# Side-chain replacements in a nanobody against a putative quinol monooxygenase

The target is a putative quinol monooxygenase from Sphingorhabdus sp.

Target sequence: MVMIALMIIVMGHIRVRPEDTELFRRRLSDHAATVRGFDGCLHYAIAADMEDAGLWWISERWRDRETQGAHMAGDHMARFNMMMKHVKITEARIESFETDQPGQWLIRT

Starting nanobody, numbered sequentially along the chain: QVQLVESGGGLVQPGRSLRLSCAASGYTLYPFLMAWYRQAPGKQRELVASIASNGEAEYADSVKGRFTISRDNGKNTVYLQMNSLKPEDTAVYYCNVMNSDYWGQGTQVTVSS

This is the structural model for those sequences.
């Protein structure tokens, strides 16, 4: 029996103190560029909220639990942790979900 | 929002061990630097140990060699193994996400004969 690997979806947000927003953006931009190059990273996006300057939304898709786990345990992630020591995080919620098959909405151009 | 619940404290004699646990909610797969702090009466809160997402740890000099921080990202939990406890380790112990404003009630550790 062949097991089908479940895709990993990550969704969440981080709120930072307003005076730390520019530092957060710079660190996150460099980090995201690195992560997008990793095996199993299907999608990695972080966006500023349109109306709340300190609020940042996170969305990720990973091929499977193994590749997402390797990302989380990687040295790049530890380096990002250390660089973020000086950013005041006032709120955070990040969740992961397993899915076997995504539903699709197709937008035709 | 982050919610952190510390447990495992107690009253113990010098030389004994305790294991503290910190269960986190509001994030799964959250790869932030996690830390244990402590605060003794009349003193400022001090960093005891920190652990990065890849398991790399740092310790205050006063606990190095006696305390071990660890994390289980699958259970969203951080631990502090405290061996060879001394009266000066008496404090309320808190876990925290790196540089966040959230502080729970903590767990009391008392070391006395």
């Amino acid at each position: 029996m062949v097991m089908i690997a479940l895709m990993i979806i990550v969704m969440g947000h981080i709120r930072v103190r307003p005076e730390d927003t520019e530092l957060f953006r710079r660190r996150l931009s460099d980090h995201a560029a690195t992560v997008r190059g990793f095996d199993g990273c299907l999608h990695y996006a972080i966006a500023a909220d349109m109306e709340d300057a300190g609020l940042w939304w996170i969305s990720e898709r990973w091929r499977d639990r193994e590749t997402q786990g390797a990302h989380m345990a990687g040295d790049h992630m530890a380096r990002f942790n250390m660089m973020m020591k000086h950013v005041k995080i006032t709120e955070a919620r990040i969740e992961s979900f397993e899915t076997d098959q995504p539903g699709q909405w197709l937008i035709r151009t | 929002q982050v919610q952190l619940v510390e447990s495992g404290g107690g009253l113990v004699q010098p030389g004994r061990s305790l294991r503290l646990s910190c269960a986190a909610s509001g994030y799964t797969l959250y790869p932030f630097l996690m830390a244990w702090y402590r605060q003794a009466p009349g003193k400022q809160r001090e960093l005891v140990a920190s652990i990065a997402s890849n398991g790399e740890a740092e310790y205050a000099d006063s606990v190095k060699g006696r305390f071990t921080i660890s994390r289980d990202n699958g259970k969203n939990t951080v631990y502090l193994q405290m061996n060879s406890l001394k009266p000066e380790d008496t404090a309320v112990y808190y876990c925290n996400v790196m540089n966040s404003d959230y502080w729970g009630q903590g767990t009391q550790v008392t070391v006395s004969s």

All structures and effects on binding are computed, so they are plausible estimates rather than measurements.

## Design 1

Replacing binder glycine 26 with glutamate and serine 53 with methionine is predicted to be deleterious relative to the starting nanobody, the initial parent. Gly26 only grazes target Arg93, whereas Ser53 hydrogen-bonds to target Asn81 and the Met72 backbone. Methionine lacks serine's hydroxyl, a possible cost, but the new complex is not modelled reliably and the two effects cannot be separated.

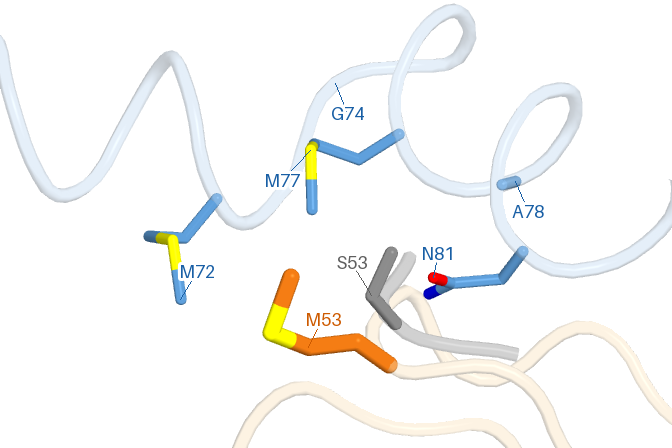
Serine 53 to methionine, with the old side chain gray, the new one orange and target residues, including Met72, Ala78 and Asn81, blue. In every panel, a dashed line is a polar contact in that particular model; the discussion ignores those that don't recur across predictions.

## Design 2

With threonine 28 changed to tyrosine and glutamate 58 to glycine, the binder ranks lower. The original residues make only marginal contact with target Ile94 and Met82, respectively, and the variant's placement is uncertain. The contacts do not explain the decline.

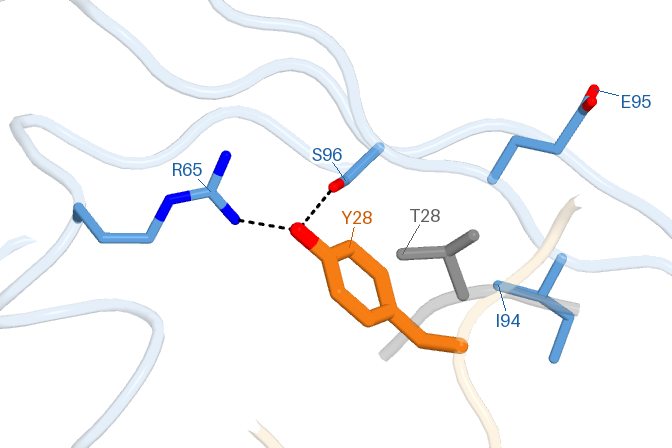
Threonine 28 to tyrosine, with target Arg65, Ile94, Glu95 and Ser96.

## Design 3

Changing binder leucine 33 to glycine weakens the modelled interaction. Leu33 lies against target Asn81, Met82 and Lys85. Glycine has no side chain to cover this helical surface, which may be why no dependable binding arrangement emerges.

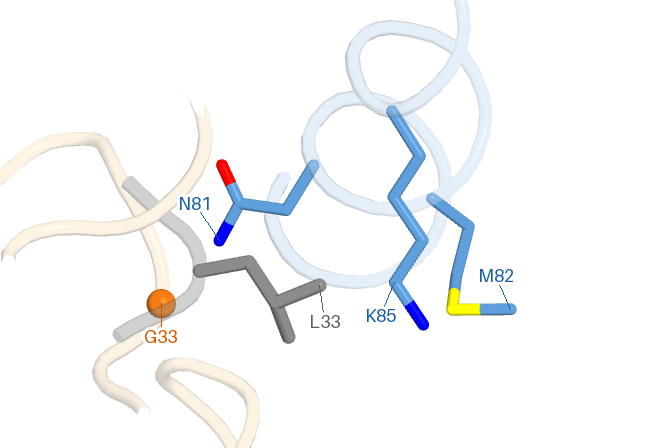
Leucine 33 to glycine, with target Asn81, Met82 and Lys85.

## Design 4

Proline 31 to methionine, together with alanine 52 to leucine, gives what is expected to be a much stronger binder, and this becomes the parent. Pro31 rests on target Met77, whereas Met31 reaches target Ile14, Phe80 and Ile94 and keeps the backbone hydrogen bond to Asn81. Leu52 retains alanine's contact with target Ala78 and adds Asn81 and Met82. Binder Tyr30 also engages target Met77 and Asn81, although binder Leu33, Asn99 and Tyr102 give up some contact. The larger hydrophobic side chains plausibly fill unused space, but neither can be credited alone.

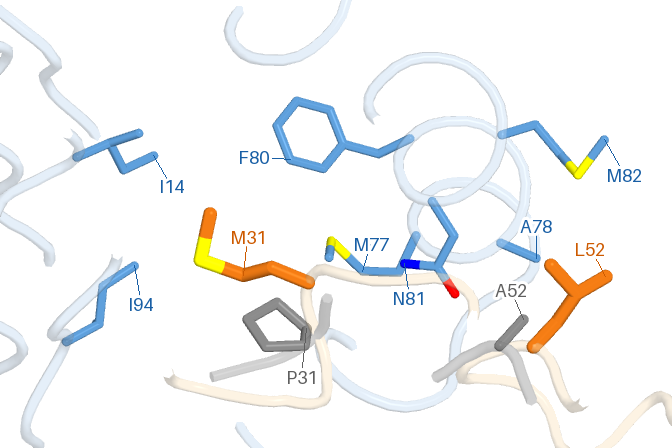
Proline 31 to methionine and alanine 52 to leucine, with target Ile14, Met77, Ala78, Phe80, Asn81, Met82 and Ile94.

## Design 5

The binder replacement of tyrosine 30 by methionine is predicted to be damaging. Tyr30 contacts target Met72 and Met77 and makes a backbone hydrogen bond to Asn81. Met30 keeps only the Met72 contact, and binder Ser53 loses its bond to the target Ala78 backbone. A broad, rigid ring probably covers these methionines better than a flexible chain does.

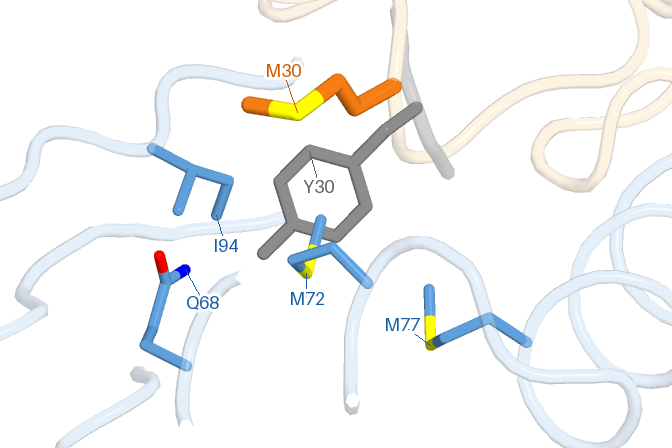
Tyrosine 30 to methionine, with target Gln68, Met72, Met77 and Ile94.

## Design 6

When binder tyrosine 27 changes to phenylalanine and leucine 33 to glycine, the modelled interaction gets much weaker. Tyr27 sits against target Ala92, but Phe27 only skims that strand, and Gly33 gives up the packing against target Lys85. Binder Tyr30 and Leu52 also lose interactions with target Asn81. Design 3 suggests that the glycine contributes, while the share due to phenylalanine is unresolved.

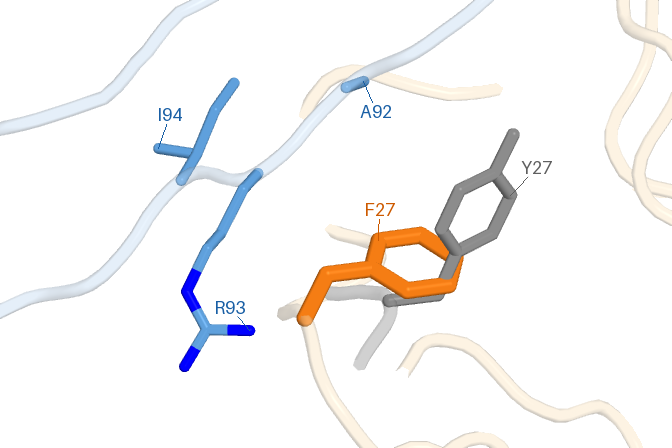
Tyrosine 27 to phenylalanine near target Ala92, Arg93 and Ile94, with the old binder superimposed on the new pose.

## Design 7

Changing binder tyrosine 27 to leucine is predicted to be beneficial, and this design becomes the parent. Where tyrosine packs against target Ala92 alone, leucine spans Ala92, Arg93 and Ile94. The backbones of binder Gly26 and Leu27 now hydrogen-bond to that of target Ile94, suggesting that the smaller side chain lets the loop settle along the strand. Binder Thr28 and Tyr30 gain contact with target Glu95 and His71, respectively, although binder Met31 leaves target Ile14 and Phe80.

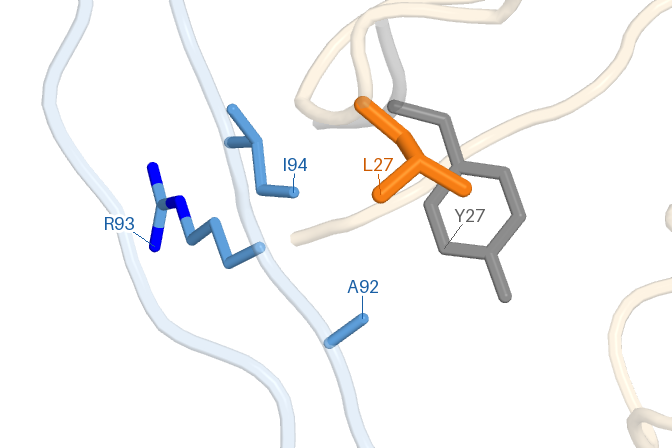
Tyrosine 27 to leucine near target Ala92, Arg93 and Ile94, with the old binder superimposed on the new pose.

## Design 8

Leucine 33 to methionine and methionine 98 to isoleucine are together predicted to be neutral, so the parent is retained. Binder Met33 lies against target Lys85 as leucine does, and binder residue 98 stays at the fringe of the interface near target Ile89. Both exchanges roughly preserve size and hydrophobicity, which is consistent with the outcome.

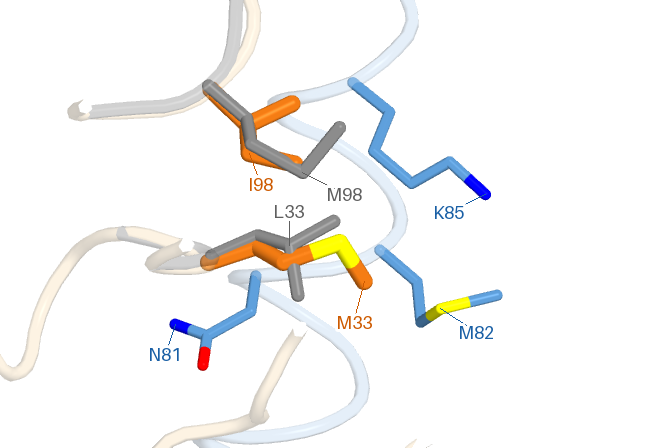
Leucine 33 to methionine and methionine 98 to isoleucine, with target Asn81, Met82 and Lys85.

## Design 9

Changing binder tyrosine 102 to leucine is predicted to be tolerated, but brings no clear gain and is not kept. Tyr102 contacts target Glu91 and hydrogen-bonds to the Ala92 backbone, whereas leucine scarcely reaches Ala92. New interactions may compensate: binder Val2 meets target Arg93, and binder Asp101 forms a backbone hydrogen bond with target Ile89.

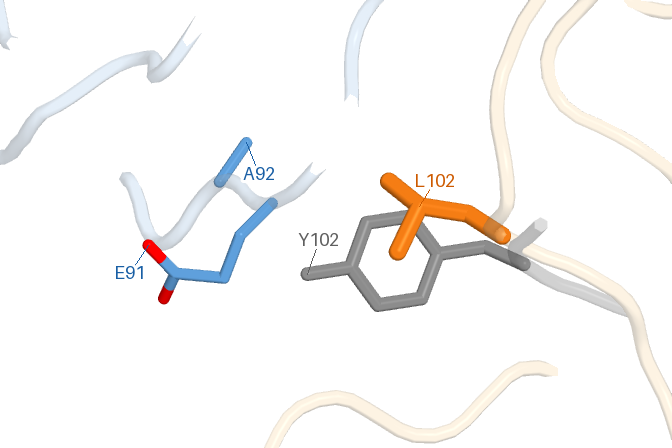
Tyrosine 102 to leucine, with target Glu91 and Ala92.

## Design 10

A binder carrying phenylalanine 32 to leucine and tyrosine 102 to phenylalanine ranks far lower. Phe32 nestles among target Ile14, Ile89 and Ile94, while Leu32 merely brushes target Asn81. Phe102 lies along target residues 89 to 92 but loses the hydrogen bond to Ala92, and the bond between binder Leu27 and target Ile94 also disappears. Because position 102 tolerates leucine, loss of the ring at 32 is the likelier cause, although it is not tested alone.

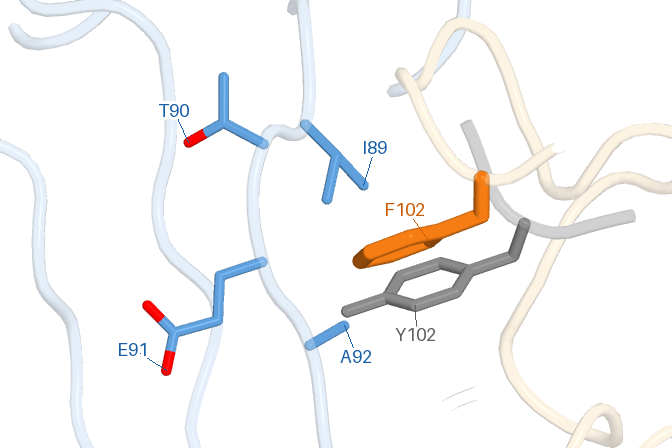
Tyrosine 102 to phenylalanine, with target Ile89, Thr90, Glu91 and Ala92.

## Design 11

Changing binder methionine 31 to leucine and serine 53 to lysine is predicted to be highly deleterious. In the parent, Met31 contacts target Ile58, Met77 and Ile94, and Ser53 hydrogen-bonds to target Met72, Ala78 and Asn81. A branched chain at 31 or a long, charged one at 53 could fit poorly, but the variant's structure is too uncertain to tell.

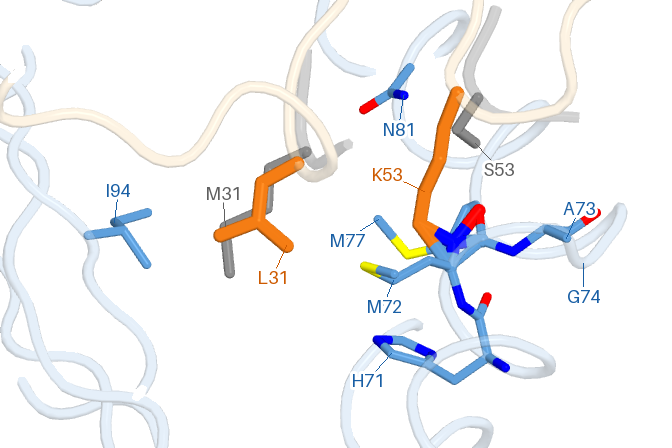
Serine 53 to lysine and methionine 31 to leucine, with target residues including Met72, Met77, Asn81 and Ile94.

## Design 12

Asparagine 54 to leucine, combined with aspartate 101 to phenylalanine, is expected to give a much weaker binder. The parent's Asn54 hydrogen-bonds to target Asp75, and its Asp101 forms a salt bridge with target Lys88. Hydrophobic side chains can reproduce neither interaction, so either loss may matter. The variant cannot be placed on the target with confidence.

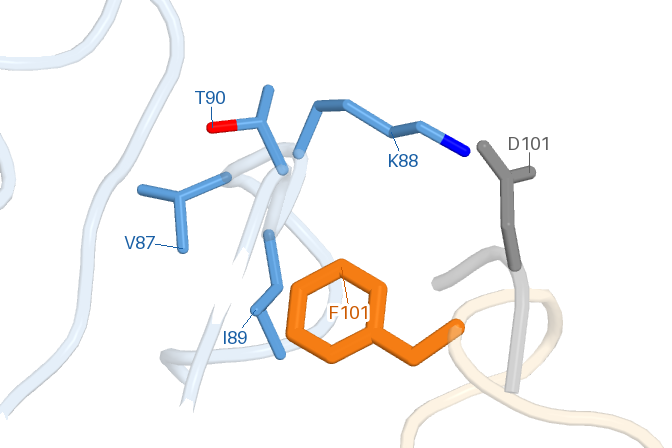
Aspartate 101 to phenylalanine near target Val87, Lys88, Ile89 and Thr90, with the variant superimposed on the parent's pose.

## Design 13

Reverting binder leucine 27 to tyrosine while changing leucine 33 to valine makes the modelled interaction weaker. Tyr27 still contacts target Ala92 and Ile94, but packing against Arg93 and the backbone bonds from binder residues 26 and 27 are lost. Val33 keeps target Lys85 and adds Asn81. The decline mirrors Design 7 and points to the tyrosine, though valine's effect is unknown.

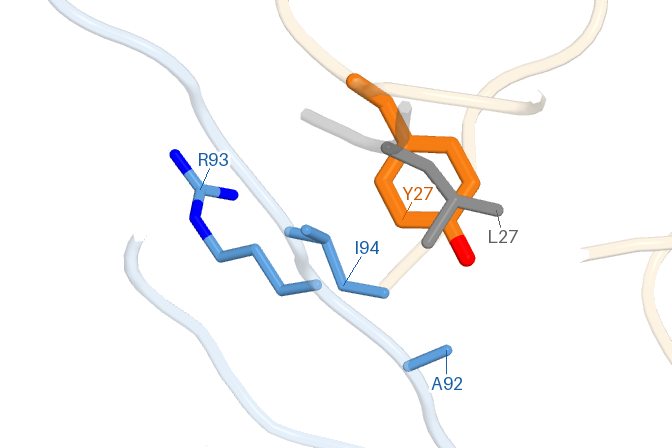
Leucine 27 to tyrosine, with target Ala92, Arg93 and Ile94.

## Design 14

With leucine 27 changed to methionine, the binder ranks lower. Met27 preserves the backbone bond to target Ile94 and the contact with Ala92, but no longer packs against Arg93 or Ile94. Hydrophobicity alone seems insufficient here, and leucine's forked tip probably matches the strand better.

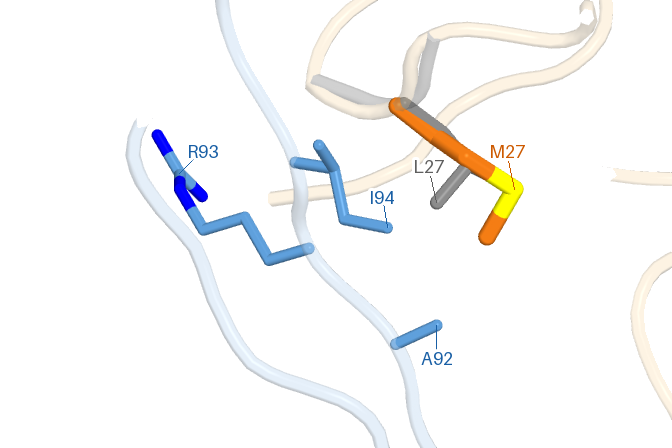
Leucine 27 to methionine, with target Ala92, Arg93 and Ile94.

## Design 15

Returning binder methionine 31 to proline and changing serine 100 to glutamine is predicted to be severely damaging. Proline presumably cannot match methionine's reach across target Ile58, Met77 and Ile94, and glutamine may crowd the spot where Ser100 meets target Ile89. No reliable complex is obtained to distinguish these explanations.

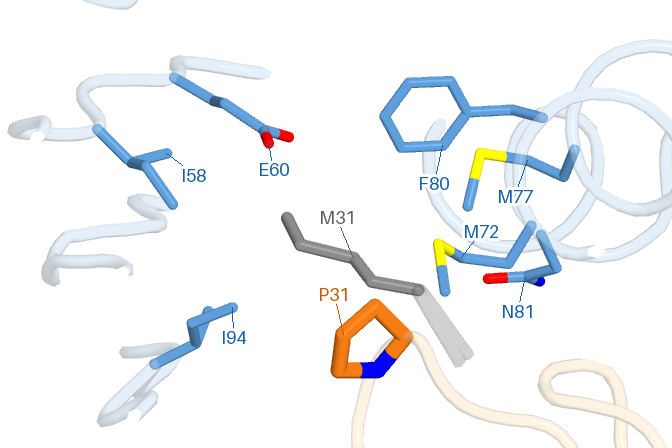
Methionine 31 to proline, with target residues including Ile58, Met77, Asn81 and Ile94.

## Design 16

Leucine 27 to isoleucine, paired with aspartate 101 to valine, is expected to yield a weaker binder. Binder Ile27 keeps the backbone bond to target Ile94 but loses leucine's packing, perhaps because it branches closer to the main chain. Binder Val101 cannot form the salt bridge with target Lys88. Both losses could contribute.

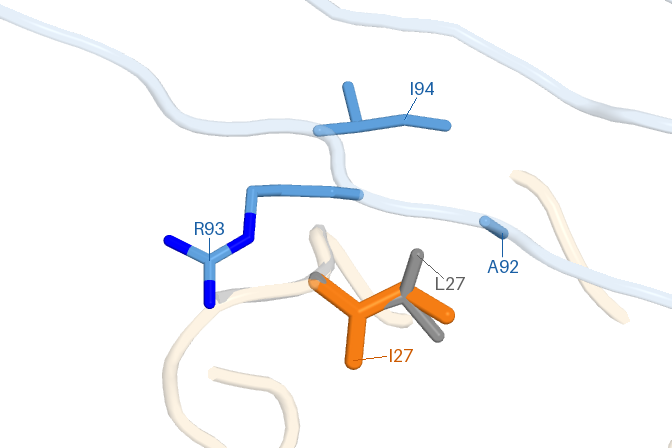
Leucine 27 to isoleucine, with target Ala92, Arg93 and Ile94.

## Design 17

On changing binder leucine 27 to valine and leucine 33 to tyrosine, the modelled interaction gets far weaker. Val27 hardly reaches target Ile94 and loses the backbone bond, while binder Thr28 and Tyr30 also lose contacts. Tyr33 still lies against target Lys85 and adds Asn81. A loosened hold on the strand is a plausible cause, but the bulky tyrosine may share responsibility.

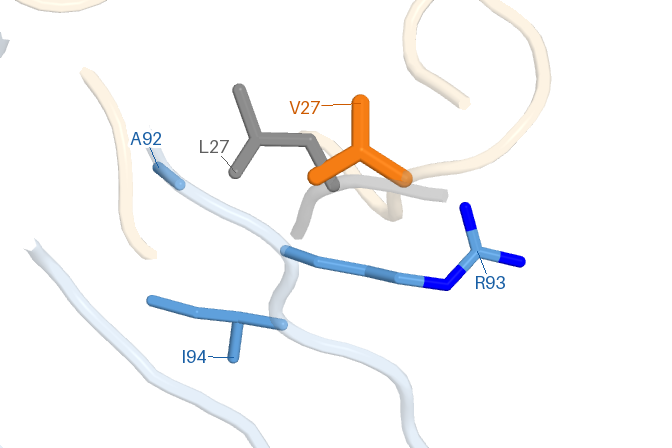
Leucine 27 to valine, with target Ala92, Arg93 and Ile94.

## Design 18

Changing binder glycine 26 to phenylalanine and methionine 98 to isoleucine is predicted to be advantageous, and both replacements are kept. Phe26 retains the backbone bond to target Ile94 and adds packing against Arg93 and Glu95, whose aliphatic stems can support a ring. Binder residue 98 remains peripheral, and binder Asn73 loses its hydrogen bond to target Met72. The contacts and the neutral Design 8 suggest that phenylalanine provides the gain, but no design isolates it.

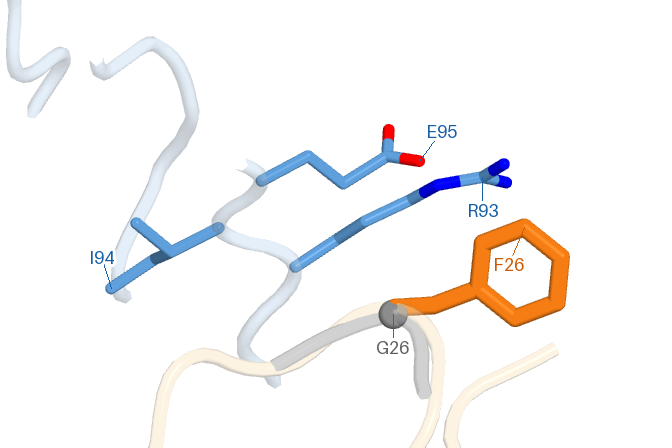
Glycine 26 to phenylalanine, with target Arg93, Ile94 and Glu95.

## What the predictions favor

Design 18 is the best overall and ranks far higher than the starting nanobody, from which it differs by Phe26, Leu27, Met31, Leu52 and Ile98. Its interface is predicted with confidence.

Final sequence: QVQLVESGGGLVQPGRSLRLSCAASFLTLYMFLMAWYRQAPGKQRELVASILSNGEAEYADSVKGRFTISRDNGKNTVYLQMNSLKPEDTAVYYCNVINSDYWGQGTQVTVSS

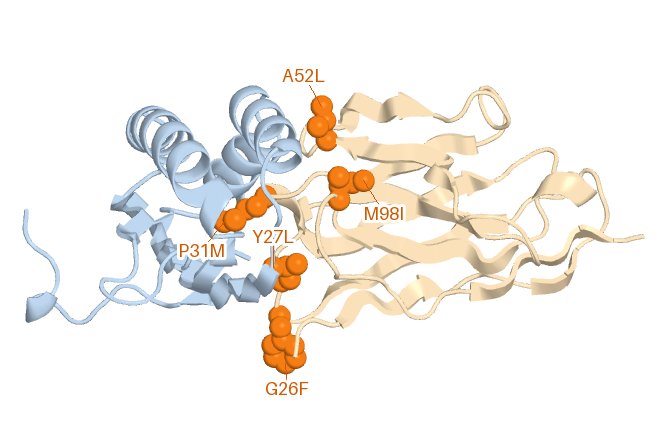
The final complex, with the target pale blue, the binder pale orange and side chains that differ from the start as orange spheres.

The predictions favor a CDR1 loop whose backbone, at binder positions 26 to 28, pairs with the target strand at Ile94. Leucine fits best among the residues tried at 27, and a ring at 26 accompanies a further gain. Large, mostly nonpolar side chains follow: Tyr30 over target Met72 and Met77, Met31 reaching target Ile58 and Ile94, and Phe32 among target Ile14, Met84, Ile89 and Ile94.

Along the target's helical surface, the models favor leucine at binder position 52 and a medium-sized hydrophobic residue at 33. The best design also retains its polar anchors: Ser53 with target Asn81, Asn54 with target Asp75, Asn99 with the target backbone, and Asp101 with target Lys88. Binder positions 98 and 102 appear more permissive.

The predictions argue most directly against glycine at 33, methionine at 30, and tyrosine or methionine at 27. On the less certain evidence of paired replacements, they also disfavor isoleucine or valine at 27, proline or leucine at 31, loss of the ring at 32, and removal of the polar anchors at 53, 54 and 101.